User: The target is the mRNA interferase MqsR from Burkholderiaceae, possibly just one domain of it, and the binder is a nanobody.

Target: MEKRTPHCKLLRIKALIETGKVRLTTSAVVGARQLGFTEREALDVVMSLTDLDFHKSMTTYADHTIWQDVYRPFTVHGDVYLKLTVIDGVLIVSFKER

Starting design: QVQLVESGGGSVQAGGSLRLSCAASGSTSSIAAMGWFRQAPGKEREGVAALVVSSGRTYYANSVKGRFTVSLDNAKNTVYLQMNSLKPEDTALYYCAAMLLGRLIVRNQEQYAYWGQGTQVTVSA

Folding the sequences together gives this model.
Amino acid sequence: MEKRTPHCKLLRIKALIETGKVRLTTSAVVGARQLGFTEREALDVVMSLTDLDFHKSMTTYADHTIWQDVYRPFTVHGDVYLKLTVIDGVLIVSFKER
Amino acid sequence: QVQLVESGGGSVQAGGSLRLSCAASGSTSSIAAMGWFRQAPGKEREGVAALVVSSGRTYYANSVKGRFTVSLDNAKNTVYLQMNSLKPEDTALYYCAAMLLGRLIVRNQEQYAYWGQGTQVTVSA
Repeated sequence: MEKRTPHCKLLRIKALIETGKVRLTTSAVVGARQLGFTEREALDVVMSLTDLDFHKSMTTYADHTIWQDVYRPFTVHGDVYLKLTVIDGVLIVSFKER
Repeated sequence: QVQLVESGGGSVQAGGSLRLSCAASGSTSSIAAMGWFRQAPGKEREGVAALVVSSGRTYYANSVKGRFTVSLDNAKNTVYLQMNSLKPEDTALYYCAAMLLGRLIVRNQEQYAYWGQGTQVTVSA
């Protein structure tokens, strides 16, 4: 399923990250590094998102009750495709070139 | 500390062209990106175009893509905005802005530390 509104507000996402409740998948770490971001900088990209960067929200293939929010910010390293979800904290699922 | 001075604004008929200039001085080695923003009367300020200094990567708002070109002359520390095929809706006060190293999202105007005073562009029908 897809929708054109964020499933989780950026204010909550940013609050969770500020308290350290954030993880990146291995693919997100690798993707960020390939674009030229450190892990710290990848988190700083998320902290700098605005609603103008939002693209869509979609459910996972395995569980249609789990929503993932997709952002497409233009960064100093180019266009980024950033997918995240909030379960117990923020999980950055994808961080790659768009 | 960075100082930015815009020039090149003016009045033009629809379909015309203008070139804006933004001369940067001061601690220019600390600049990561240069951006052009505009504000029409009664509207919020919006991003128009930007250029990442280290790579030359460019960003354009959808409303100006194909008509506007941002470029940088490193020797003069000057960024330009070439505006072609101008429309009445391009009428606005145009600002140059500088993003310092350490900031990451080029279209986020809150990440720009230094701003020029603005130069008026007026496009008549």

How does the nanobody sit on it?

Advisor: All structures here, and all verdicts on whether binding rises, falls or holds, are computed rather than measured. Numbering runs sequentially along each chain, not by an antibody scheme.

The binder's CDR3 lies across a target helix and the neighbouring loops. Its Leu104 rests on the target's Glu41, Asp44 and Val45, Ile105 on Val45, Ser48, Leu49 and Pro73, and Val106 on Phe74 through Val76. Leu104 and Val106 also form backbone hydrogen bonds with Val76 and Phe74, respectively. Further along CDR3, Arg107 makes a salt bridge to the target's Asp53, while Asn108 and Gln111 hydrogen-bond to Ser48. From CDR2, Val52, Arg57 and Tyr59 lean on the target's loop from Phe74 to Gly78.

User: Does aspartate in place of the binder's Val106 strengthen or weaken the complex?

Advisor: It is predicted to weaken it greatly, leaving no reliable binding pose. Valine lies against the target's Phe74, Thr75 and Val76. A charge on this largely nonpolar patch would probably shed water without finding a partner. The starting design remains the current lead.

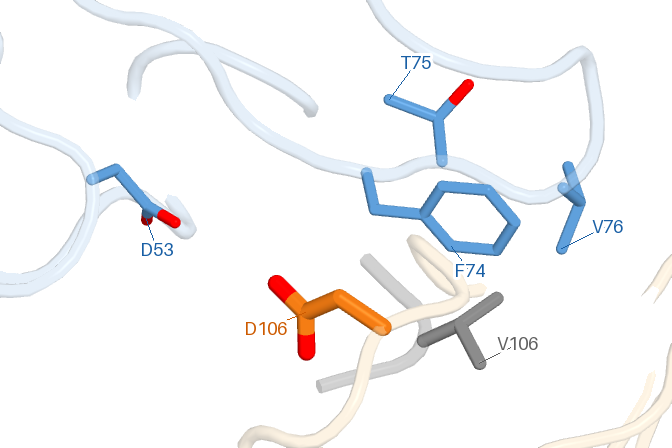
Aspartate in place of Val106, laid onto the earlier pose near Phe74, Thr75 and Val76, with the old side chain gray, the new one orange and target residues blue. These views use one predicted model apiece and draw its polar contacts as dashes; a bond that most other predictions lack is treated as absent in the text.

User: Do methionine in place of Tyr59 and serine in place of Asn108 cost us any binding?

Advisor: Yes, much of the predicted binding is lost, and the pose becomes uncertain. Tyr59 lays its ring on the target's Phe74, and Asn108 hydrogen-bonds to the backbone of Ser48. Methionine has no ring and serine has less reach, so either swap could be responsible.

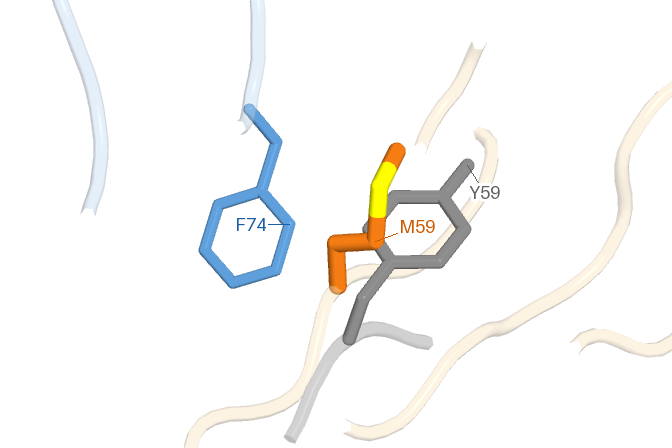
Methionine in place of Tyr59, beside the target's Phe74.

User: What's leucine in place of Gln111 likely to do to binding?

Advisor: Likely enhance it, and this variant becomes the current lead. Glutamine's hydrogen bond to the target's Ser48 disappears, leucine only grazes that residue, and the binder's Leu104 loses touch with Asp44. The contacts don't explain the gain, though they suggest that hydrogen bond is dispensable.

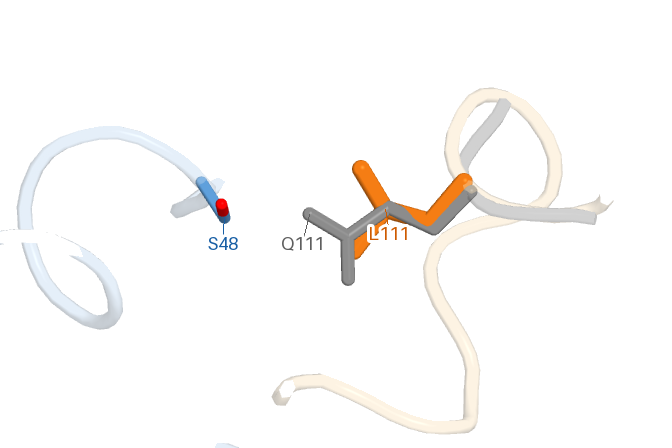
Leucine in place of Gln111, near the target's Ser48.

User: Does alanine in place of Leu104 strengthen or weaken the complex?

Advisor: It weakens the modelled complex sharply. In the current lead, leucine covers the target's Phe37, Glu41 and Val45. Alanine keeps the backbone bond to Val76 but otherwise reaches only Phe37, probably leaving the helix surface underfilled. New contacts from the binder's Arg57 and Leu111 don't compensate.

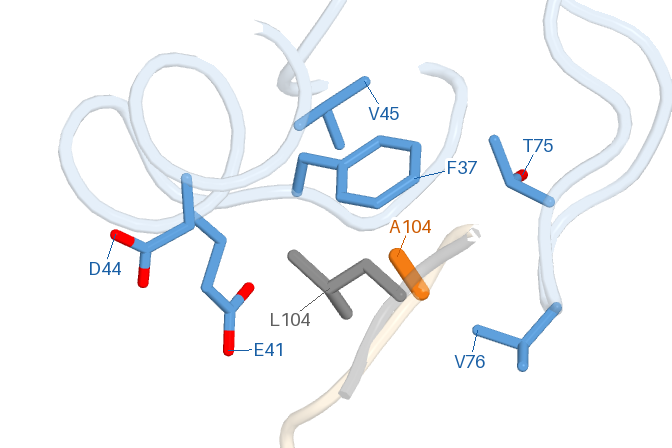
Alanine in place of Leu104, with the target's Phe37, Glu41, Val45 and Val76.

User: Does leucine in place of the binder's Val52 cost us anything?

Advisor: Yes, a large loss of binding is predicted. Valine touches the target's Val76, and leucine adds Phe74, while the binder's Arg57 slips off His77. Perhaps the longer side chain nudges CDR2 out of position; extra contact need not mean a better fit.

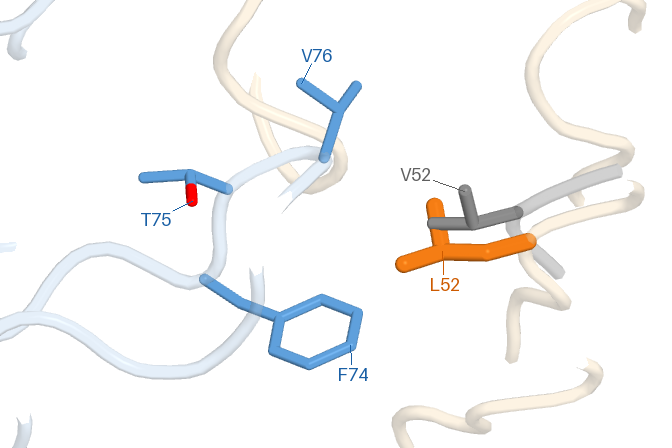
Leucine in place of Val52, beside the target's Phe74, Thr75 and Val76.

User: What are alanine in place of Thr58 and glycine in place of Leu104 likely to do?

Advisor: Likely diminish binding considerably. Position 58 only brushes the target's Phe74 either way. Glycine keeps the backbone bond to Val76 but gives up all of leucine's packing, and the binder's Arg57 shifts from His77 and Gly78 toward Phe74 and Asp79. Given the alanine result at 104, glycine is the likelier culprit, though it isn't tested alone.

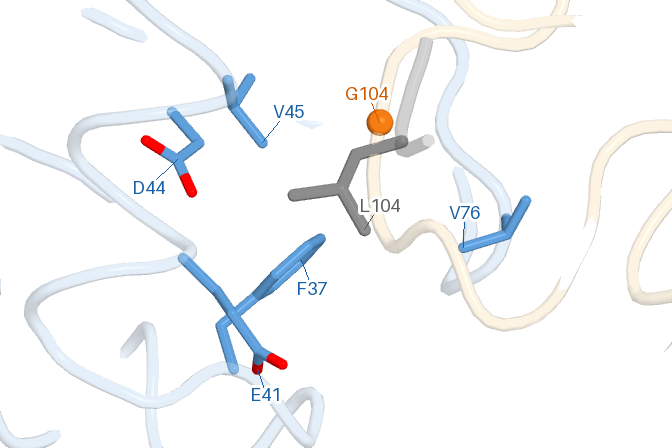
Glycine in place of Leu104, with the target's Phe37, Glu41, Val45 and Val76.

User: Does valine in place of Leu104 strengthen or weaken the complex?

Advisor: It weakens it in the predictions, though less than alanine does. Valine retains the target's Phe37 and Val45 and the bond to Val76, trading Glu41 for Asp44. It seems to supply some, but not all, of the nonpolar bulk this spot needs.

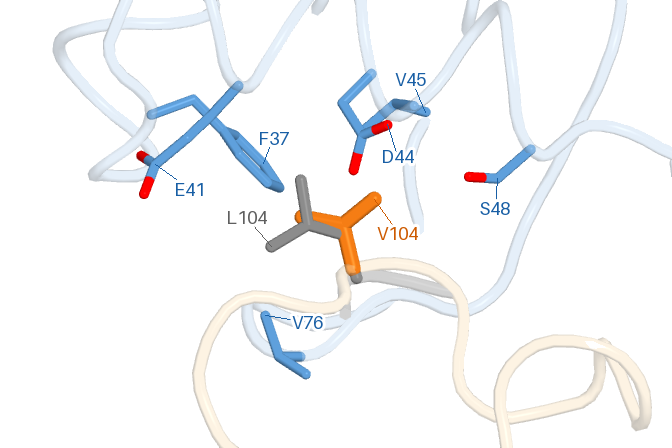
Valine in place of Leu104, with the target's Phe37, Glu41, Asp44 and Val45.

User: Does isoleucine in place of Leu111 cost us any binding?

Advisor: Yes, computed binding falls steeply, and no dependable pose emerges. Leucine hardly meets the target's Ser48, so contacts offer little explanation. Isoleucine branches closer to the backbone, which might disturb the shape of CDR3.

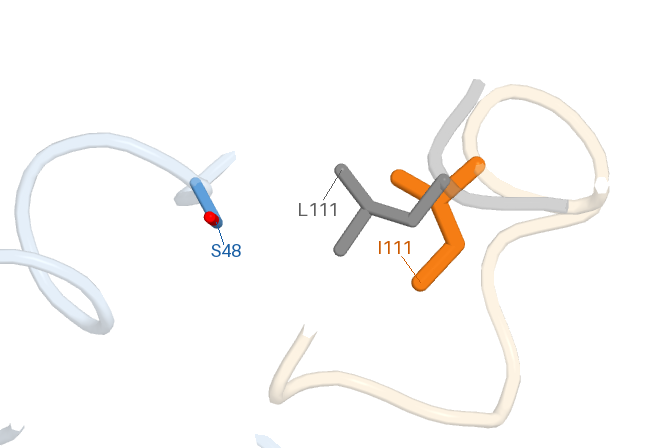
Isoleucine in place of Leu111, near the target's Ser48.

User: What are phenylalanine in place of Leu104 and aspartate in place of Ala113 likely to do?

Advisor: Likely enhance binding, and both swaps pass into the current lead. Phenylalanine keeps leucine's contacts and adds packing against the target's Asp44 and Val76, although the binder's Arg57 leaves His77. Position 113 has no lasting target contact before or after. A broad ring spanning helix and loop is a plausible cause, but the two swaps aren't separated.

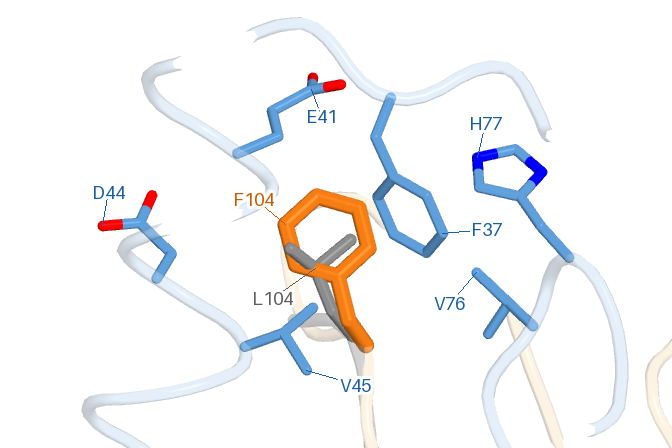
Phenylalanine in place of Leu104, with the target's Phe37, Glu41, Asp44, Val45 and Val76.

User: Does methionine in place of Phe104 strengthen or weaken the complex?

Advisor: It is expected to weaken it substantially. Methionine reaches the same target residues except Asp44 and keeps the backbone bond. That is a small change for such a drop, suggesting that a flexible chain fills this space less well than a flat, rigid ring.

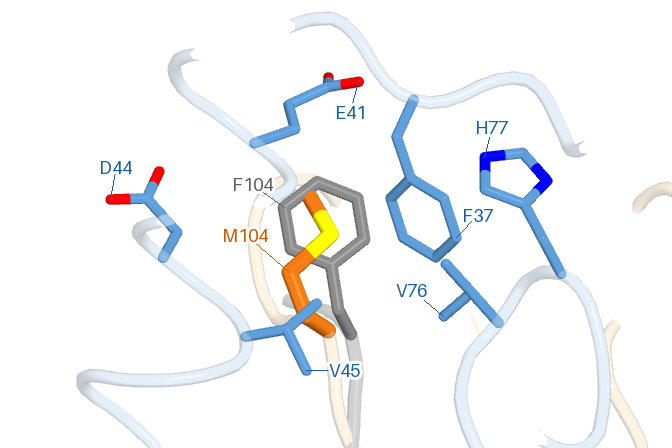
Methionine in place of Phe104, with the target's Phe37, Glu41, Asp44, Val45 and Val76.

User: Does glutamate in place of Val106 cost us anything?

Advisor: Yes, predicted binding drops heavily, with no convincing pose. Like aspartate, glutamate brings a negative charge to where valine meets the target's Phe74, Thr75 and Val76. The extra length doesn't help, which points to charge as the problem.

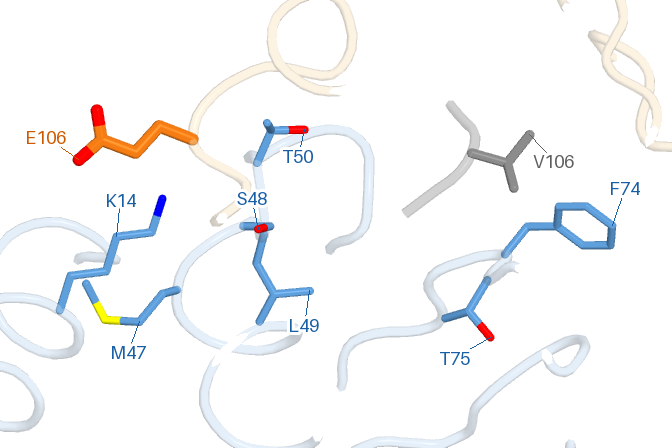
Glutamate in place of Val106, laid onto the earlier pose near the target's Phe74 and Thr75.

User: What are lysine in place of Ser54 and leucine in place of Val106 likely to do?

Advisor: Likely enhance binding, so the current lead takes on both. Neither residue at 54 holds a steady target contact. Leucine keeps the backbone bond to Phe74 and the packing on Phe74 and Thr75, but lets go of Val76. Meanwhile the binder's Arg107 settles against Phe74, Asn108 against Thr50 and Leu111 against Ser48. CDR3 may be seating more snugly, though neither swap can be credited alone.

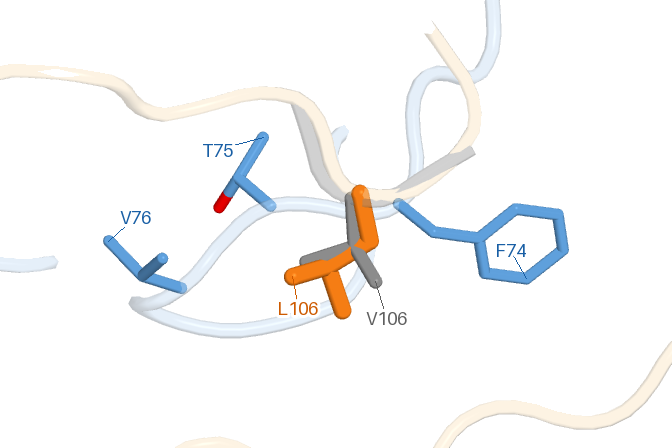
Leucine in place of Val106, beside the target's Phe74, Thr75 and Val76.

User: Does methionine in place of Ile105 strengthen or weaken the complex?

Advisor: It does neither appreciably in the predictions, so the current lead keeps isoleucine. Both residues touch the target's Val45, Ser48, Leu49 and Pro73. The binder's Arg57 gains a hydrogen bond to the Thr75 backbone and a salt bridge to Asp79, while Phe104 loses packing on Asp44, Val45 and Val76. These shifts may cancel out.

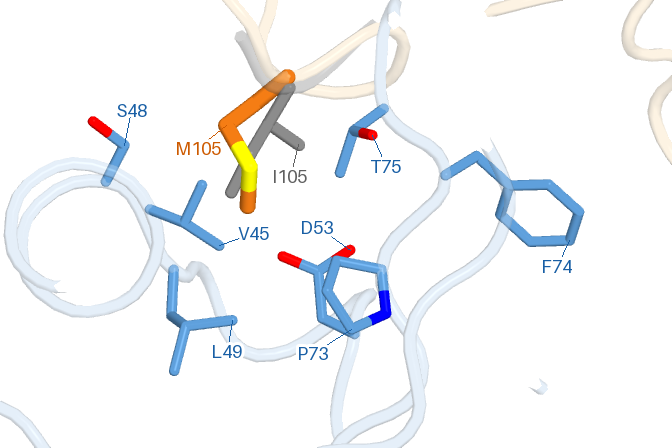
Methionine in place of Ile105, with the target's Val45, Ser48, Leu49 and Pro73.

User: Do valine in place of Arg103 and tyrosine in place of Ile105 cost us any binding?

Advisor: Yes, a great deal of modelled binding is lost, and the pose is unresolved. Arg103 only skims the target's Val76, whereas Ile105 nestles between the helix and Pro73. Tyrosine may be too bulky there, though losing the arginine could also matter.

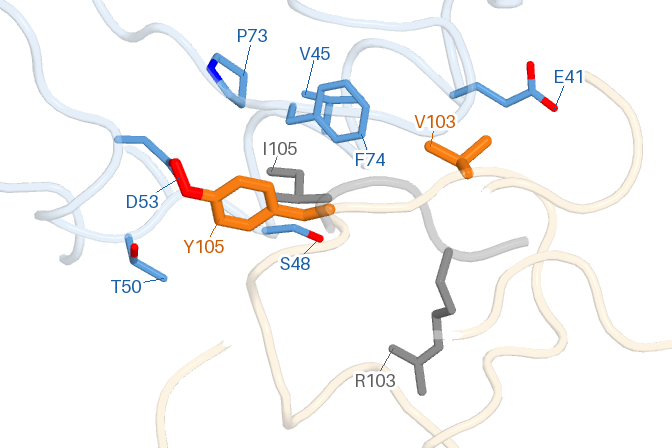
Tyrosine in place of Ile105 and valine in place of Arg103, with the target's Glu41, Val45, Ser48 and Pro73.

User: What are tyrosine in place of Phe104 and arginine in place of Leu111 likely to do?

Advisor: Likely diminish binding markedly. Tyrosine keeps the backbone bond to the target's Val76 but no longer packs against it, while arginine touches Ser48 as leucine does. The binder's Ile105 also loses Val45, and Asn108 loses Thr50. Either the added hydroxyl or the new charge could be unsettling CDR3.

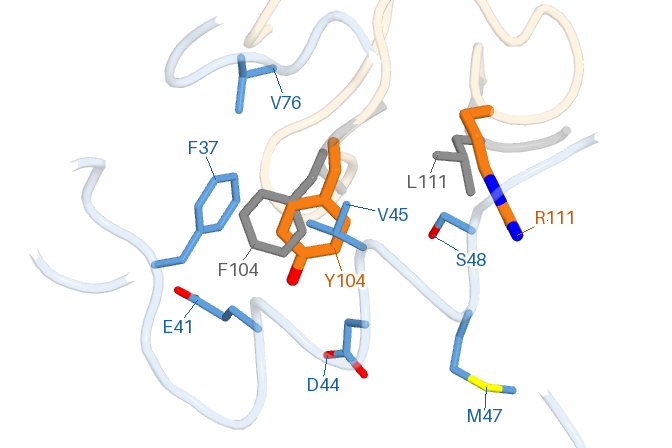
Tyrosine in place of Phe104 and arginine in place of Leu111, with the target's Phe37, Val45, Ser48 and Val76.

User: Do tryptophan in place of Ile105 and aspartate in place of Asn108 strengthen or weaken the complex?

Advisor: They are predicted to weaken it severely, with no trustworthy pose. Tryptophan may overfill isoleucine's niche by the target's Val45 and Pro73. Aspartate lacks the amide with which asparagine can donate a hydrogen bond to the Ser48 backbone. Either could account for the loss.

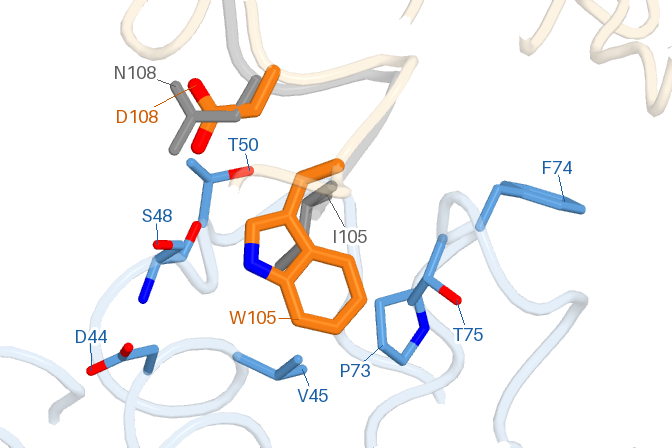
Tryptophan in place of Ile105 and aspartate in place of Asn108, laid onto the earlier pose near the target's Val45, Ser48, Thr50 and Pro73.

User: Do lysine in place of Arg107 and histidine in place of Asn108 cost us anything?

Advisor: Yes, computed binding suffers badly, and the pose is again uncertain. Arg107 pairs with the target's Asp53, hydrogen-bonds to the Leu52 backbone and lies against Leu52 and Phe74. Lysine keeps the charge but lacks arginine's flat, multi-donor tip, and histidine may not fit asparagine's place by Ser48 and Thr50. Their effects can't be told apart.

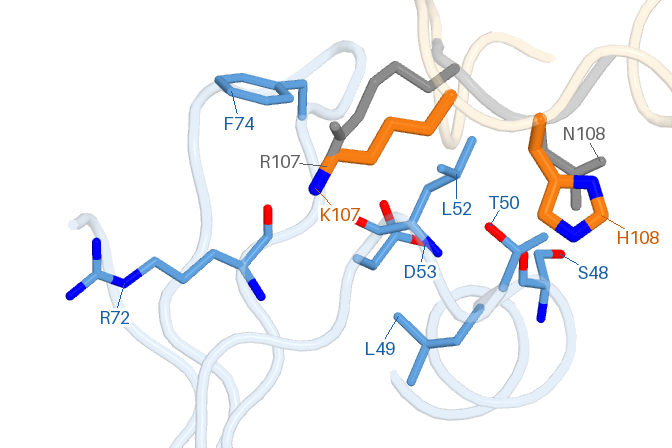
Lysine in place of Arg107 and histidine in place of Asn108, laid onto the earlier pose near the target's Ser48, Thr50, Leu52 and Asp53.

User: Which design comes out best overall?

Advisor: The one carrying Lys54, Phe104, Leu106, Leu111 and Asp113. It is predicted to bind far better than the starting design, with a confidently modelled interface.

Final design: QVQLVESGGGSVQAGGSLRLSCAASGSTSSIAAMGWFRQAPGKEREGVAALVVKSGRTYYANSVKGRFTVSLDNAKNTVYLQMNSLKPEDTALYYCAAMLLGRFILRNQELYDYWGQGTQVTVSA

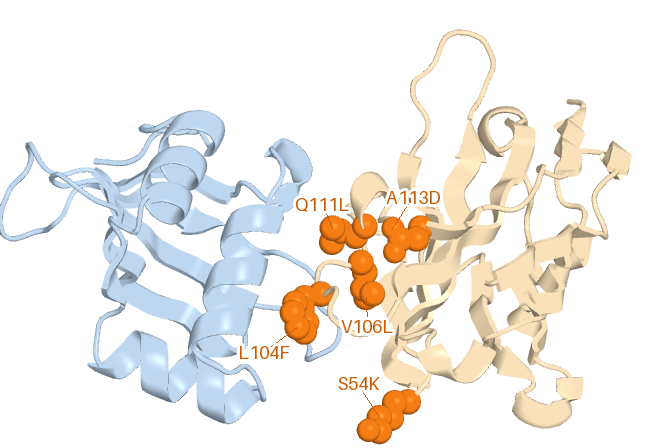
The whole final complex, with the target pale blue, the binder pale orange and side chains that differ from the start as orange spheres.

User: So what does this target want from a binder?

Advisor: The predictions favor a nonpolar stretch of CDR3, anchored by backbone hydrogen bonds to the target's Phe74 and Val76. They prefer phenylalanine at binder position 104, spanning Phe37, the helix and Val76; isoleucine or methionine at 105; and leucine or valine at 106. The best design follows these with Arg107 reaching the target's Asp53, Asn108 bonding to the Ser48 backbone, and leucine at 111. In CDR2, it keeps a compact valine at 52 and Tyr59 against the target's Phe74.

The predictions argue against small side chains or methionine at 104, negative charge at 106, isoleucine at 111 and leucine at 52. Large aromatics at 105, tyrosine at 104, arginine at 111 and replacements at 59, 107 or 108 also look risky, though that evidence comes only from paired swaps.